# Nanobody replacements against a Microbacteriaceae AMP-binding enzyme

A phenylalanine, set beside a glutamine on a helix, marks this site on an AMP-binding enzyme from Microbacteriaceae. All structures and binding effects here are computed rather than measured.

Target sequence: MERALASLPGCEACCAVALPDSKLGSIVAVVVEGDADALPTKAQMLGHLRAHLAPQFVPHRLYRAQLLPRTAGGKIRRAAVLDLVTAGEAVRL

Starting nanobody, numbered sequentially along its chain: QVQLQESGGGLVQPGGSLRLSCIASGRTSSILAMGWFRQVPGKERTFVSGIRFSTGKTYYVNSVKGRFTISRDRAKNTVYLQMNSLKPEDTAVYYCAALSLSSFEIYWGQGTQVTVSS

Backbone model:
């Protein structure tokens, strides 16, 4: 699912996380790295995801963050991205 | 981390029925959703039906609505596809797929052949 969004220009750096939801149990959110002015719109991101993913696999929420946390080797740290989202430090789109 | 095994394919006449099964094994506690895709030789896999595991919400491609029914048995980590009123254009290899929340990867089965021919 990360690869599906990453194929949209401007969304190359993104990370999927699982969030608890009171009605749905667990949902998938994707956090994209970038400034609001540089990123595609939410509608463009969702349209791209729906074109590339089966409907049961489409993420429930999108977020942006200016910078995604990485290891020294440059890999995005999924646990740290989840911490950003749960702390309210990522912007829900 | 998740292995999928399909079964239930075969040869049937037009108007006939088949029931496909897909059993998940390995790290199955984190499966968000499962579904069925099909592939005709020389073409890409296409979506057939899907289900969200926690809610049971179902999804269908228009060409199978009213004929195919997806269901799940959470205790057995199994998804089923009941295929009724089969047509020659339903002939394909049917693949099971699952999305795991532990990896956010989509896992695939090996496929089962469905042939609808008189």
């Amino acid at each position: 699912m990360e690869r599906a969004l990453a194929s949209l220009p401007g969304c190359e750096a993104c990370c999927a996380v699982a969030l608890p939801d009171s009605k749905l149990g667990s949902i998938v959110a994707v956090v994209v790295e970038g400034d609001a002015d540089a990123l595609p719109t939410k509608a463009q991101m969702l349209g791209h995801l729906r074109a590339h993913l089966a409907p049961q696999f489409v993420p429930h929420r999108l977020y942006r963050a200016q910078l995604l946390p990485r290891t020294a080797g440059g890999k995005i740290r999924r646990a740290a991205v989840l911490d950003l989202v749960t702390a309210g430090e990522a912007v829900r789109l | 981390q998740v292995q999928l095994q399909e079964s239930g394919g075969g040869l049937v006449q037009p108007g006939g029925s088949l029931r496909l099964s897909c059993i998940a094994s390995g790290r199955t506690s984190s499966i968000l959703a499962m579904g069925w895709f099909r592939q005709v030789p020389g073409k890409e896999r296409t979506f057939v039906s899907g289900i969200r595991f926690s809610t049971g919400k179902t999804y269908y491609v228009n060409s199978v609505k009213g004929r195919f029914t997806i269901s799940r048995d959470r205790a057995k980590n199994t998804v089923y596809l009941q295929m009724n009123s089969l047509k020659p254009e339903d002939t394909a290899v049917y693949y099971c797929a699952a999305l795991s929340l532990s990896s956010f990867e989509i896992y695939w089965g090996q496929g089962t052949q469905v042939t609808v021919s008189s």

The binder's Ala33, Phe37, Leu99 and Ile106 surround that phenylalanine, target Phe57. Each mutant is built on and compared with the incumbent, the best design so far.

## 1. Gly35Gln + Thr55Ile

The Gly35Gln + Thr55Ile variant loses much of its predicted affinity. In the incumbent, Gly35 in CDR1 grazes target Gln56, and Thr55 in CDR2 rests on target Leu24. The mutant has no reliable placement, perhaps because glutamine needs room that glycine does not.

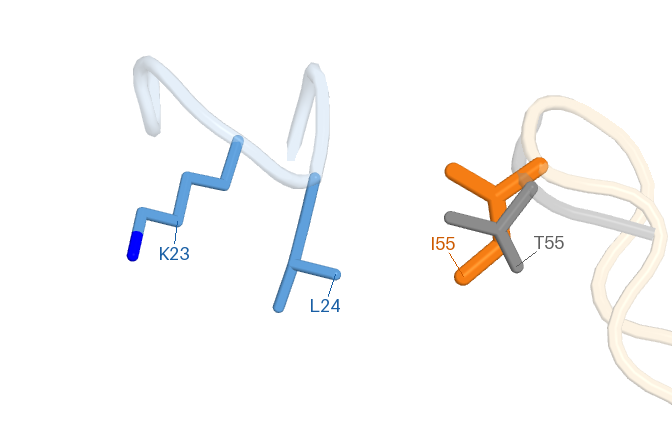
Thr55Ile overlaid on the starting pose near target Lys23 and Leu24, with the old side chain gray, the new orange and target residues blue. In every panel, a dashed line is a polar contact in that particular model; the text goes by what most predictions agree on, which may be fewer bonds.

## 2. Gly50Asn + Leu101Gly + Phe104Ile

The model suggests that Gly50Asn + Leu101Gly + Phe104Ile leaves affinity far lower, with the binding geometry uncertain. In CDR3, Leu101 normally meets target Ala18, while Phe104 covers target Ala16, Val17, Ala18, Val28 and Arg78. Smaller side chains may uncover this largely hydrophobic patch, and Asn50 may crowd target Gln56.

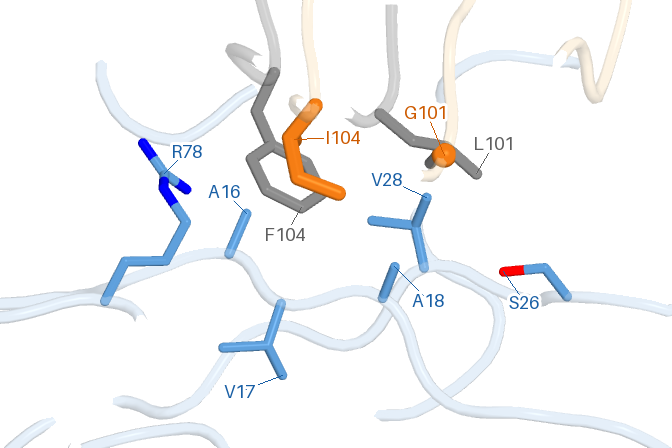
Phe104Ile and Leu101Gly beside target Ala16, Val17, Ala18, Val28 and Arg78.

## 3. Leu32Phe + Met34Ala

With Leu32Phe + Met34Ala, predicted binding improves. Leu32 in CDR1 only skims target Ser26 and Val28, whereas Phe32 lies against target Val28 and His60. Position 34 stays marginal, and binder Ser54 loses its hydrogen bond to the target Leu24 backbone. The broader ring plausibly helps, though neither replacement is tested alone. Both carry forward.

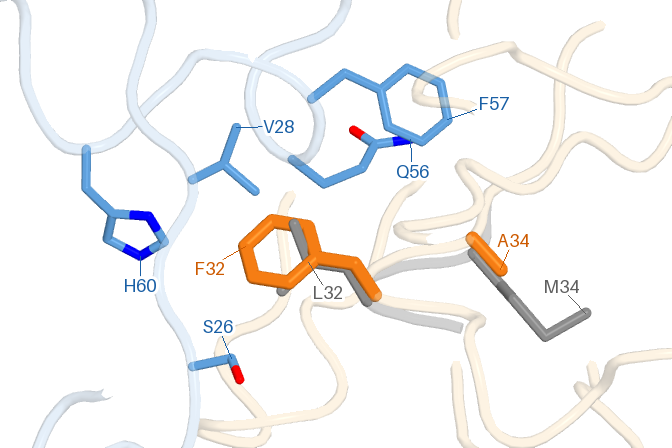
Leu32Phe and Met34Ala with target Ser26, Val28, Gln56, Phe57 and His60.

## 4. Gly35Val + Gly50Tyr + Leu99Arg

Gly35Val + Gly50Tyr + Leu99Arg sharply weakens computed affinity, and no dependable complex emerges. Both glycines lie near target Gln56, where bulk may not fit. Arginine also puts a charge where Leu99 offers a hydrophobic surface to target Phe57.

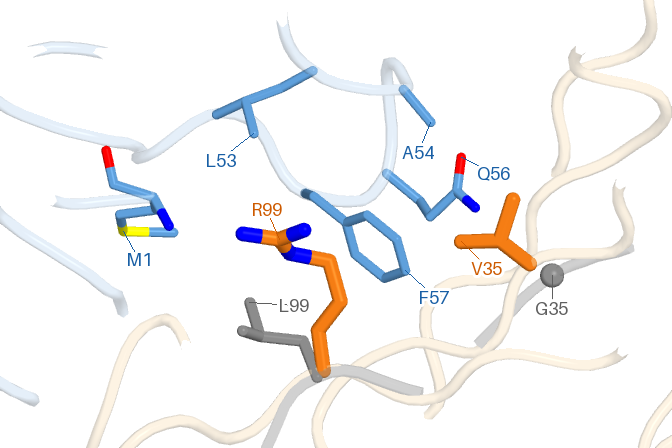
Leu99Arg and Gly35Val overlaid on the incumbent's pose near target Met1, Gln56 and Phe57.

## 5. Ser54Gly + Thr55Gly + Ser103Thr

Taken together, Ser54Gly + Thr55Gly + Ser103Thr appears to favor modelled binding. Position 55 gives up its packing against target Leu24, which both new glycines merely brush, and position 103 still just reaches target Arg78. The contacts do not explain the gain. All three replacements join the incumbent.

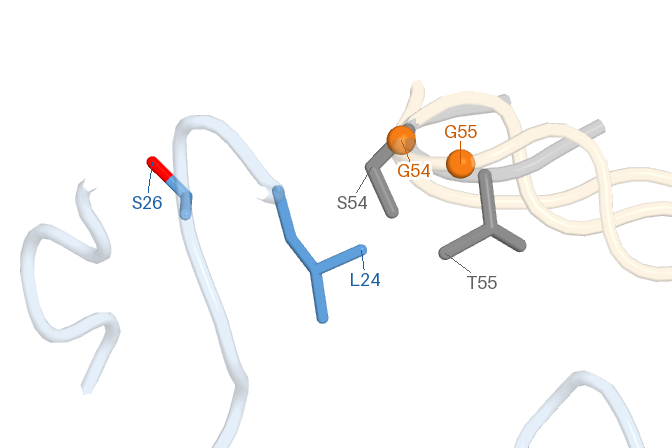
Ser54Gly and Thr55Gly beside target Leu24 and Ser26.

## 6. Ala33Ser + Arg52Ile

The Ala33Ser + Arg52Ile variant gains predicted affinity and becomes the incumbent. Ser33 keeps alanine's packing against target Gln56 and Phe57 and adds a hydrogen bond to the Gln56 backbone, while the binder's Ala34 backbone loses its bond to that residue.

Before replacement, Arg52 hydrogen-bonds to target His60 and the backbone of target Pro55, Gln56 and Val58. Ile52 retains only packing against Gln56. Elsewhere, binder Phe32 reaches target Ile27 and binder Leu99 reaches target Met1. Closer packing, without the cost of burying a charge, may outweigh the lost bonds.

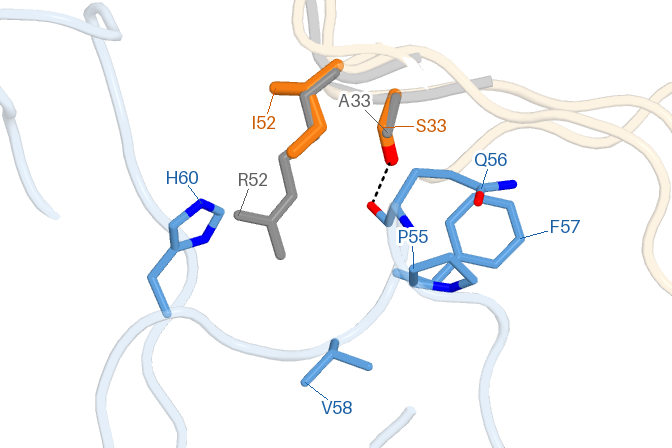
Arg52Ile and Ala33Ser with target Pro55, Gln56, Phe57, Val58 and His60.

## 7. Phe32Tyr + Phe104Leu

The model suggests that Phe32Tyr + Phe104Leu leaves affinity lower than before. Tyr32 holds target Ile27 and Val28 but lets go of His60, and the smaller Leu104 misses target Ala18. Binder Ser33 also slips off target Phe57. New contact between binder Leu101 and target Ser26 apparently does not compensate.

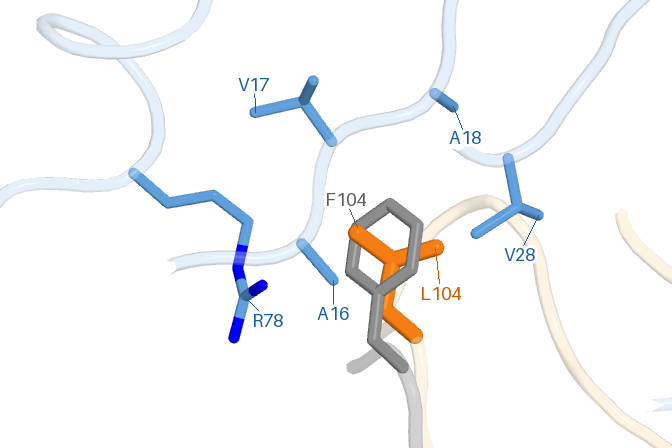
Phe104Leu against target Ala16, Val17, Ala18, Val28 and Arg78.

## 8. Ala34Trp + Tyr59Asp

With Ala34Trp + Tyr59Asp, predicted binding suffers badly. Tyr59 in CDR2 covers target Pro55 and Gln56, whereas the short, charged aspartate scarcely reaches Pro55. Trp34 adds bulk without packing against the target. Contacts shift elsewhere too, with binder Ser33 leaving target Phe57 and framework Phe47 leaving target Ala54.

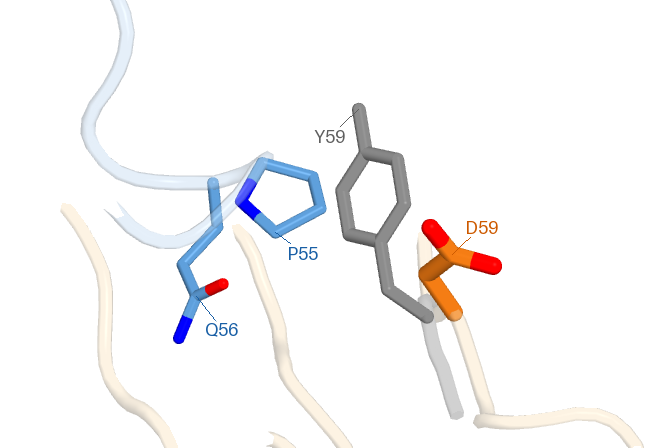
Tyr59Asp beside target Pro55 and Gln56.

## 9. Ser33His + Leu101Met

Ser33His + Leu101Met greatly weakens modelled affinity. His33 still meets target Gln56 and Phe57 but lacks serine's hydrogen bond, although the binder's Ala34 backbone bond returns. Met101 extends to target Val28, while binder Phe32 trades target Ile27, Val28 and His60 for Ser26. Either replacement could be displacing that ring.

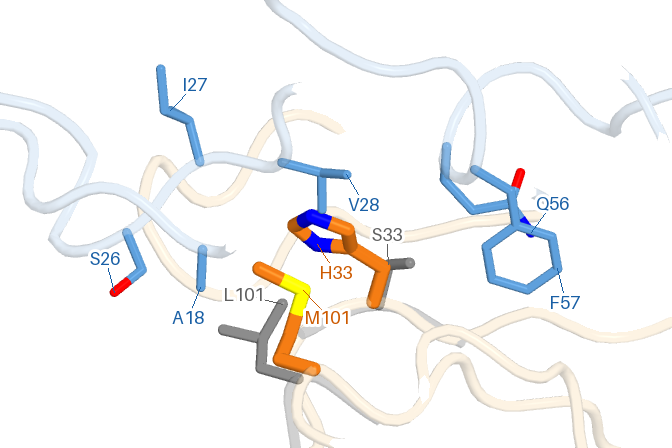
Leu101Met and Ser33His with target Ala18, Val28, Gln56 and Phe57.

## 10. Ala34Ile + Phe104Leu

As a pair, Ala34Ile + Phe104Leu appears to strongly disfavor computed binding. Leu104 again misses target Ala18, and binder Ser33 leaves target Phe57. Ile34 only grazes target Gln56, so any harm from its branched side chain may be indirect, through the shape of CDR1.

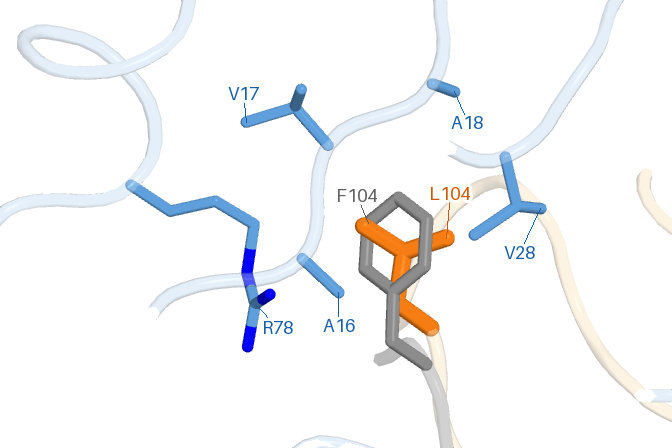
Phe104Leu among target Ala16, Val17, Ala18, Val28 and Arg78.

## 11. Gly35Ser + Ile52Asn

The Gly35Ser + Ile52Asn variant loses a great deal of predicted affinity. Ser35 gains a hydrogen bond to target Gln56, but Asn52 drops isoleucine's packing there and binder Ser33 loses its bond. Binder Phe32 also leaves target Ile27, and binder Phe37 leaves target Phe57. The new polar contact seems poor compensation for a looser fit.

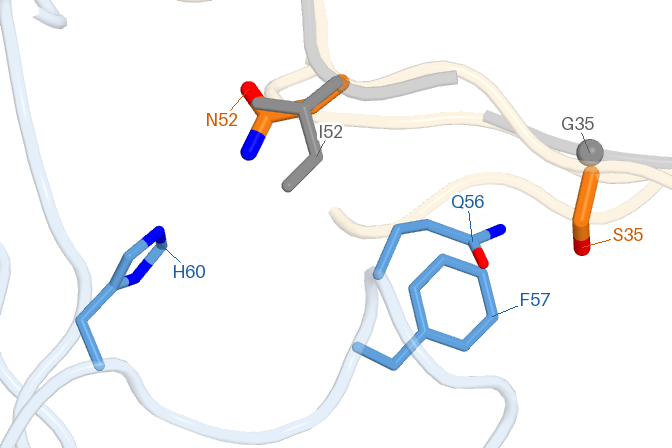
Gly35Ser and Ile52Asn near target Gln56, Phe57 and His60.

## 12. Ala34Met + Gly35Asn + Ile52Asp

The model suggests that Ala34Met + Gly35Asn + Ile52Asp leaves affinity far lower, and it cannot settle on a complex. All three positions adjoin target Gln56 in the incumbent. The starting design accommodates Met34, so crowding at 35 or charge replacing hydrophobic packing at 52 is more suspect.

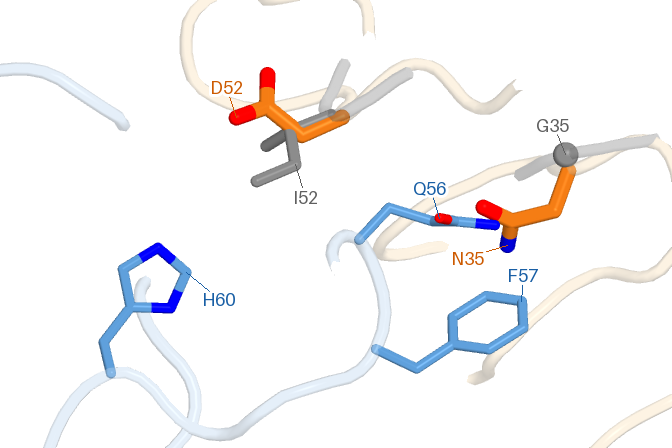
Ile52Asp and Gly35Asn overlaid on the incumbent's pose near target Gln56, Phe57 and His60.

## 13. Phe32Tyr + Gly35Phe + Leu101Arg

With Phe32Tyr + Gly35Phe + Leu101Arg, predicted binding suffers severely. No trustworthy arrangement shows the new contacts. A ring at 35 may collide near target Gln56, while Tyr32 and Arg101 bring polarity to positions that otherwise meet the target's nonpolar Ile27, Val28 and Ala18.

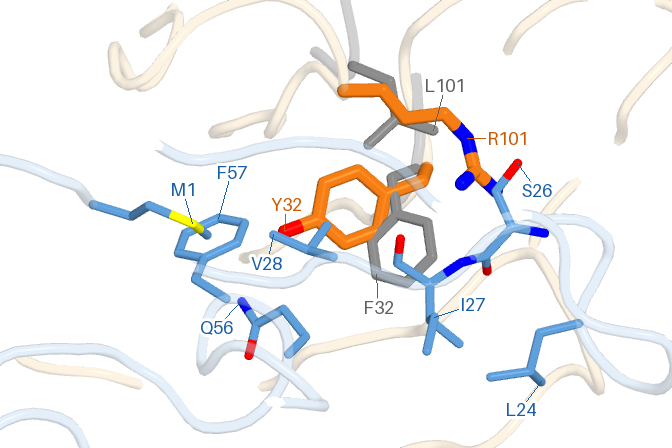
Phe32Tyr and Leu101Arg overlaid on the incumbent's pose near target Ser26, Ile27 and Val28.

## 14. Gly55Trp + Ile106Met

Gly55Trp + Ile106Met steeply reduces expected affinity. Where glycine hardly engages, Trp55 presses against target Leu24, Ile27 and His60 and hydrogen-bonds to the backbone of target Leu24 and Ser26. Met106 keeps isoleucine's contact with target Phe57. These richer contacts leave the loss unexplained.

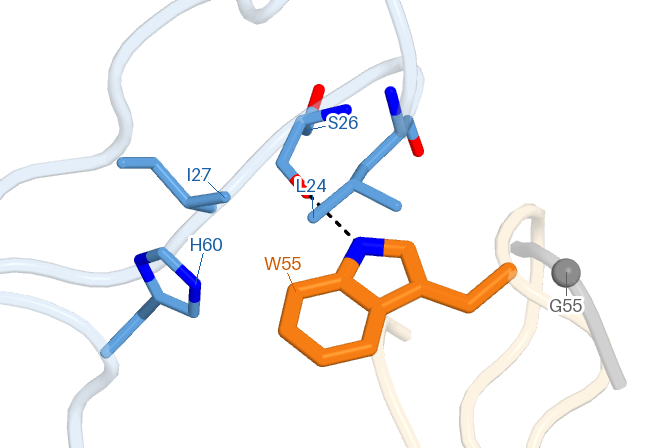
Gly55Trp with target Leu24, Ser26, Ile27 and His60.

## 15. Ser100Asp + Phe104Leu

Taken together, Ser100Asp + Phe104Leu appears to disfavor modelled binding. Position 100 has no lasting target contact in either form, while Leu104 once more falls short of target Ala18. Reduced coverage is the likelier cause, though the added charge could affect CDR3.

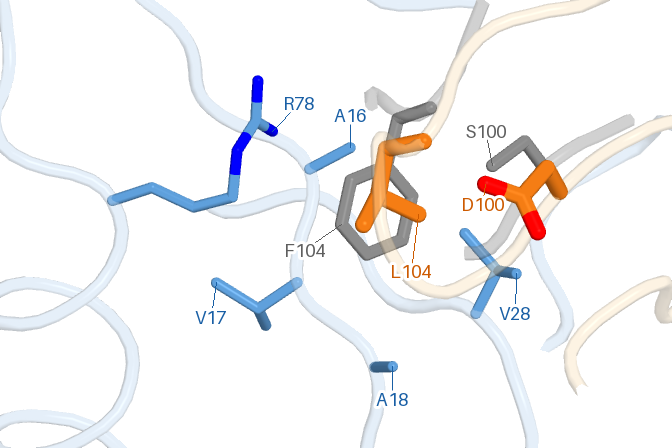
Phe104Leu and Ser100Asp with target Ala16, Val17, Ala18, Val28 and Arg78.

## 16. Gly35Pro + Thr103Arg

The Gly35Pro + Thr103Arg variant loses predicted affinity heavily and cannot be placed with confidence. Gly35 and Thr103 only skim target Gln56 and Arg78, respectively. Proline may distort the binder's backbone, and the new arginine may repel Arg78.

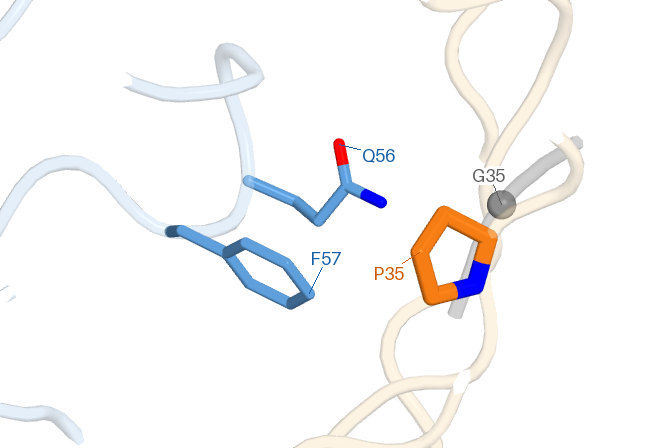
Gly35Pro beside target Gln56 and Phe57.

## 17. Ile52Arg + Thr58Leu + Phe104Leu

The model suggests that Ile52Arg + Thr58Leu + Phe104Leu leaves affinity much lower. Arg52 recovers its hydrogen bonds to target His60 and the nearby backbone, binder position 58 stays disengaged, and Leu104 loses target Ala18. As in mutant 6, arginine's bonds bring no evident advantage.

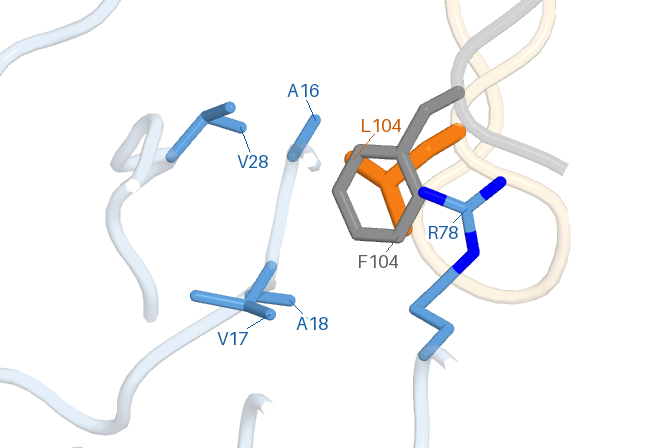
Phe104Leu facing target Ala16, Val17, Ala18, Val28 and Arg78.

## 18. Gly50Thr + Ala97Tyr + Phe104Tyr

With Gly50Thr + Ala97Tyr + Phe104Tyr, computed binding suffers greatly and the pose is unresolved. Ala97 already abuts target Phe57 and Gly50 borders target Gln56, so larger residues probably overfill the space. Tyr104 also brings a hydroxyl to a mostly hydrophobic patch.

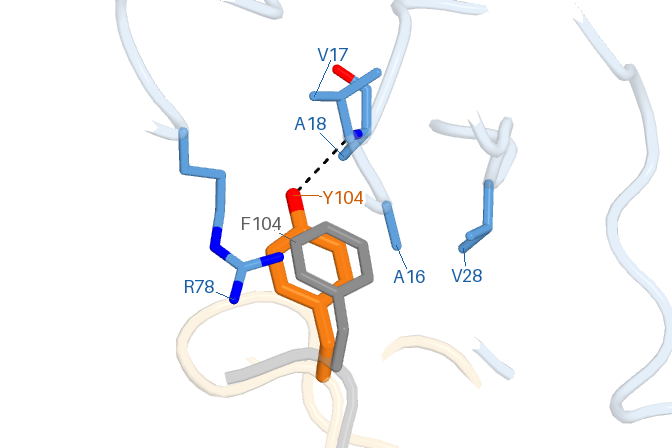
Phe104Tyr with target Ala16, Val17, Ala18, Val28 and Arg78.

## 19. Gly35Arg + Gly54His + Tyr59Ser

Gly35Arg + Gly54His + Tyr59Ser drastically weakens predicted affinity, leaving no reliable complex. Large side chains replace glycines near target Gln56 and Leu24, while Ser59 removes the ring covering target Pro55 and Gln56. Crowding and lost packing may both contribute.

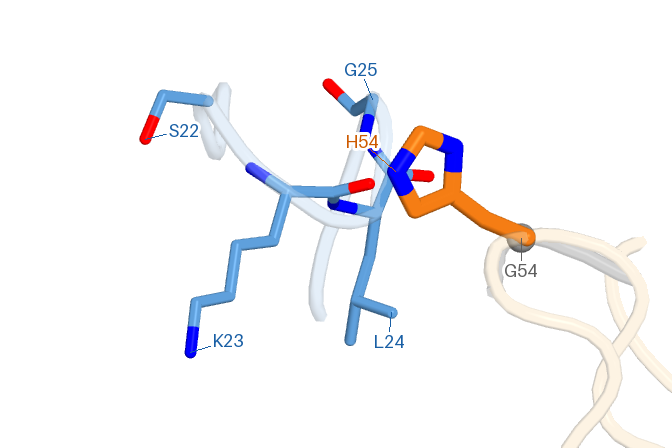
Gly54His overlaid on the incumbent's pose near target Ser22, Lys23, Leu24 and Gly25.

## The resulting design

Mutant 6 is the best overall and is predicted to bind far better than the start. It carries Leu32Phe + Ala33Ser + Met34Ala + Arg52Ile + Ser54Gly + Thr55Gly + Ser103Thr.

Final sequence: QVQLQESGGGLVQPGGSLRLSCIASGRTSSIFSAGWFRQVPGKERTFVSGIIFGGGKTYYVNSVKGRFTISRDRAKNTVYLQMNSLKPEDTAVYYCAALSLSTFEIYWGQGTQVTVSS

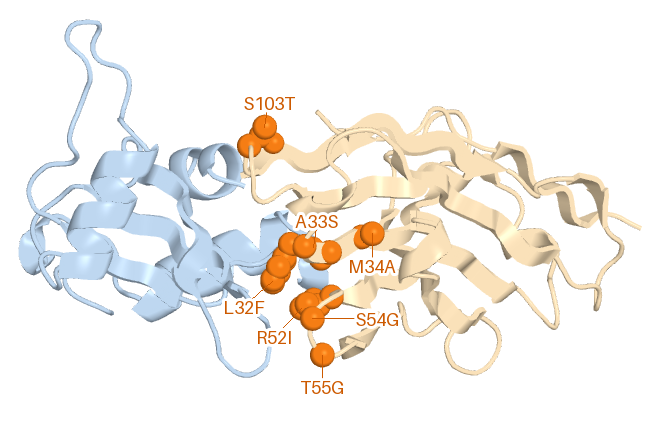
The whole final complex, with the target pale blue, the binder pale orange and side chains that differ from the start as orange spheres.

## What this target wants

The predictions favor close, mostly hydrophobic packing on two surfaces. Around the target helix, binder Phe37, Ala97, Leu99 and Ile106 enclose target Phe57, while binder Phe47, Ile52 and Tyr59 cover target Ala54 through Gln56. The binder's small Ser33 adds a hydrogen bond to the target backbone. On the target strands, the favored binder residues are phenylalanine at 32 and 104 and leucine at 101.

Because replacements always come in groups, preferences at single positions are inferences. The predictions favor keeping glycine at binder positions 35 and 50, since every mutant altering either fares far worse. They also lean toward alanine at 34 and glycine at 54 and 55. They argue against shrinking the rings at 59 and 104, putting charge on hydrophobic contacts, and pursuing extra hydrogen bonds at the expense of the fit around target Gln56 and Phe57.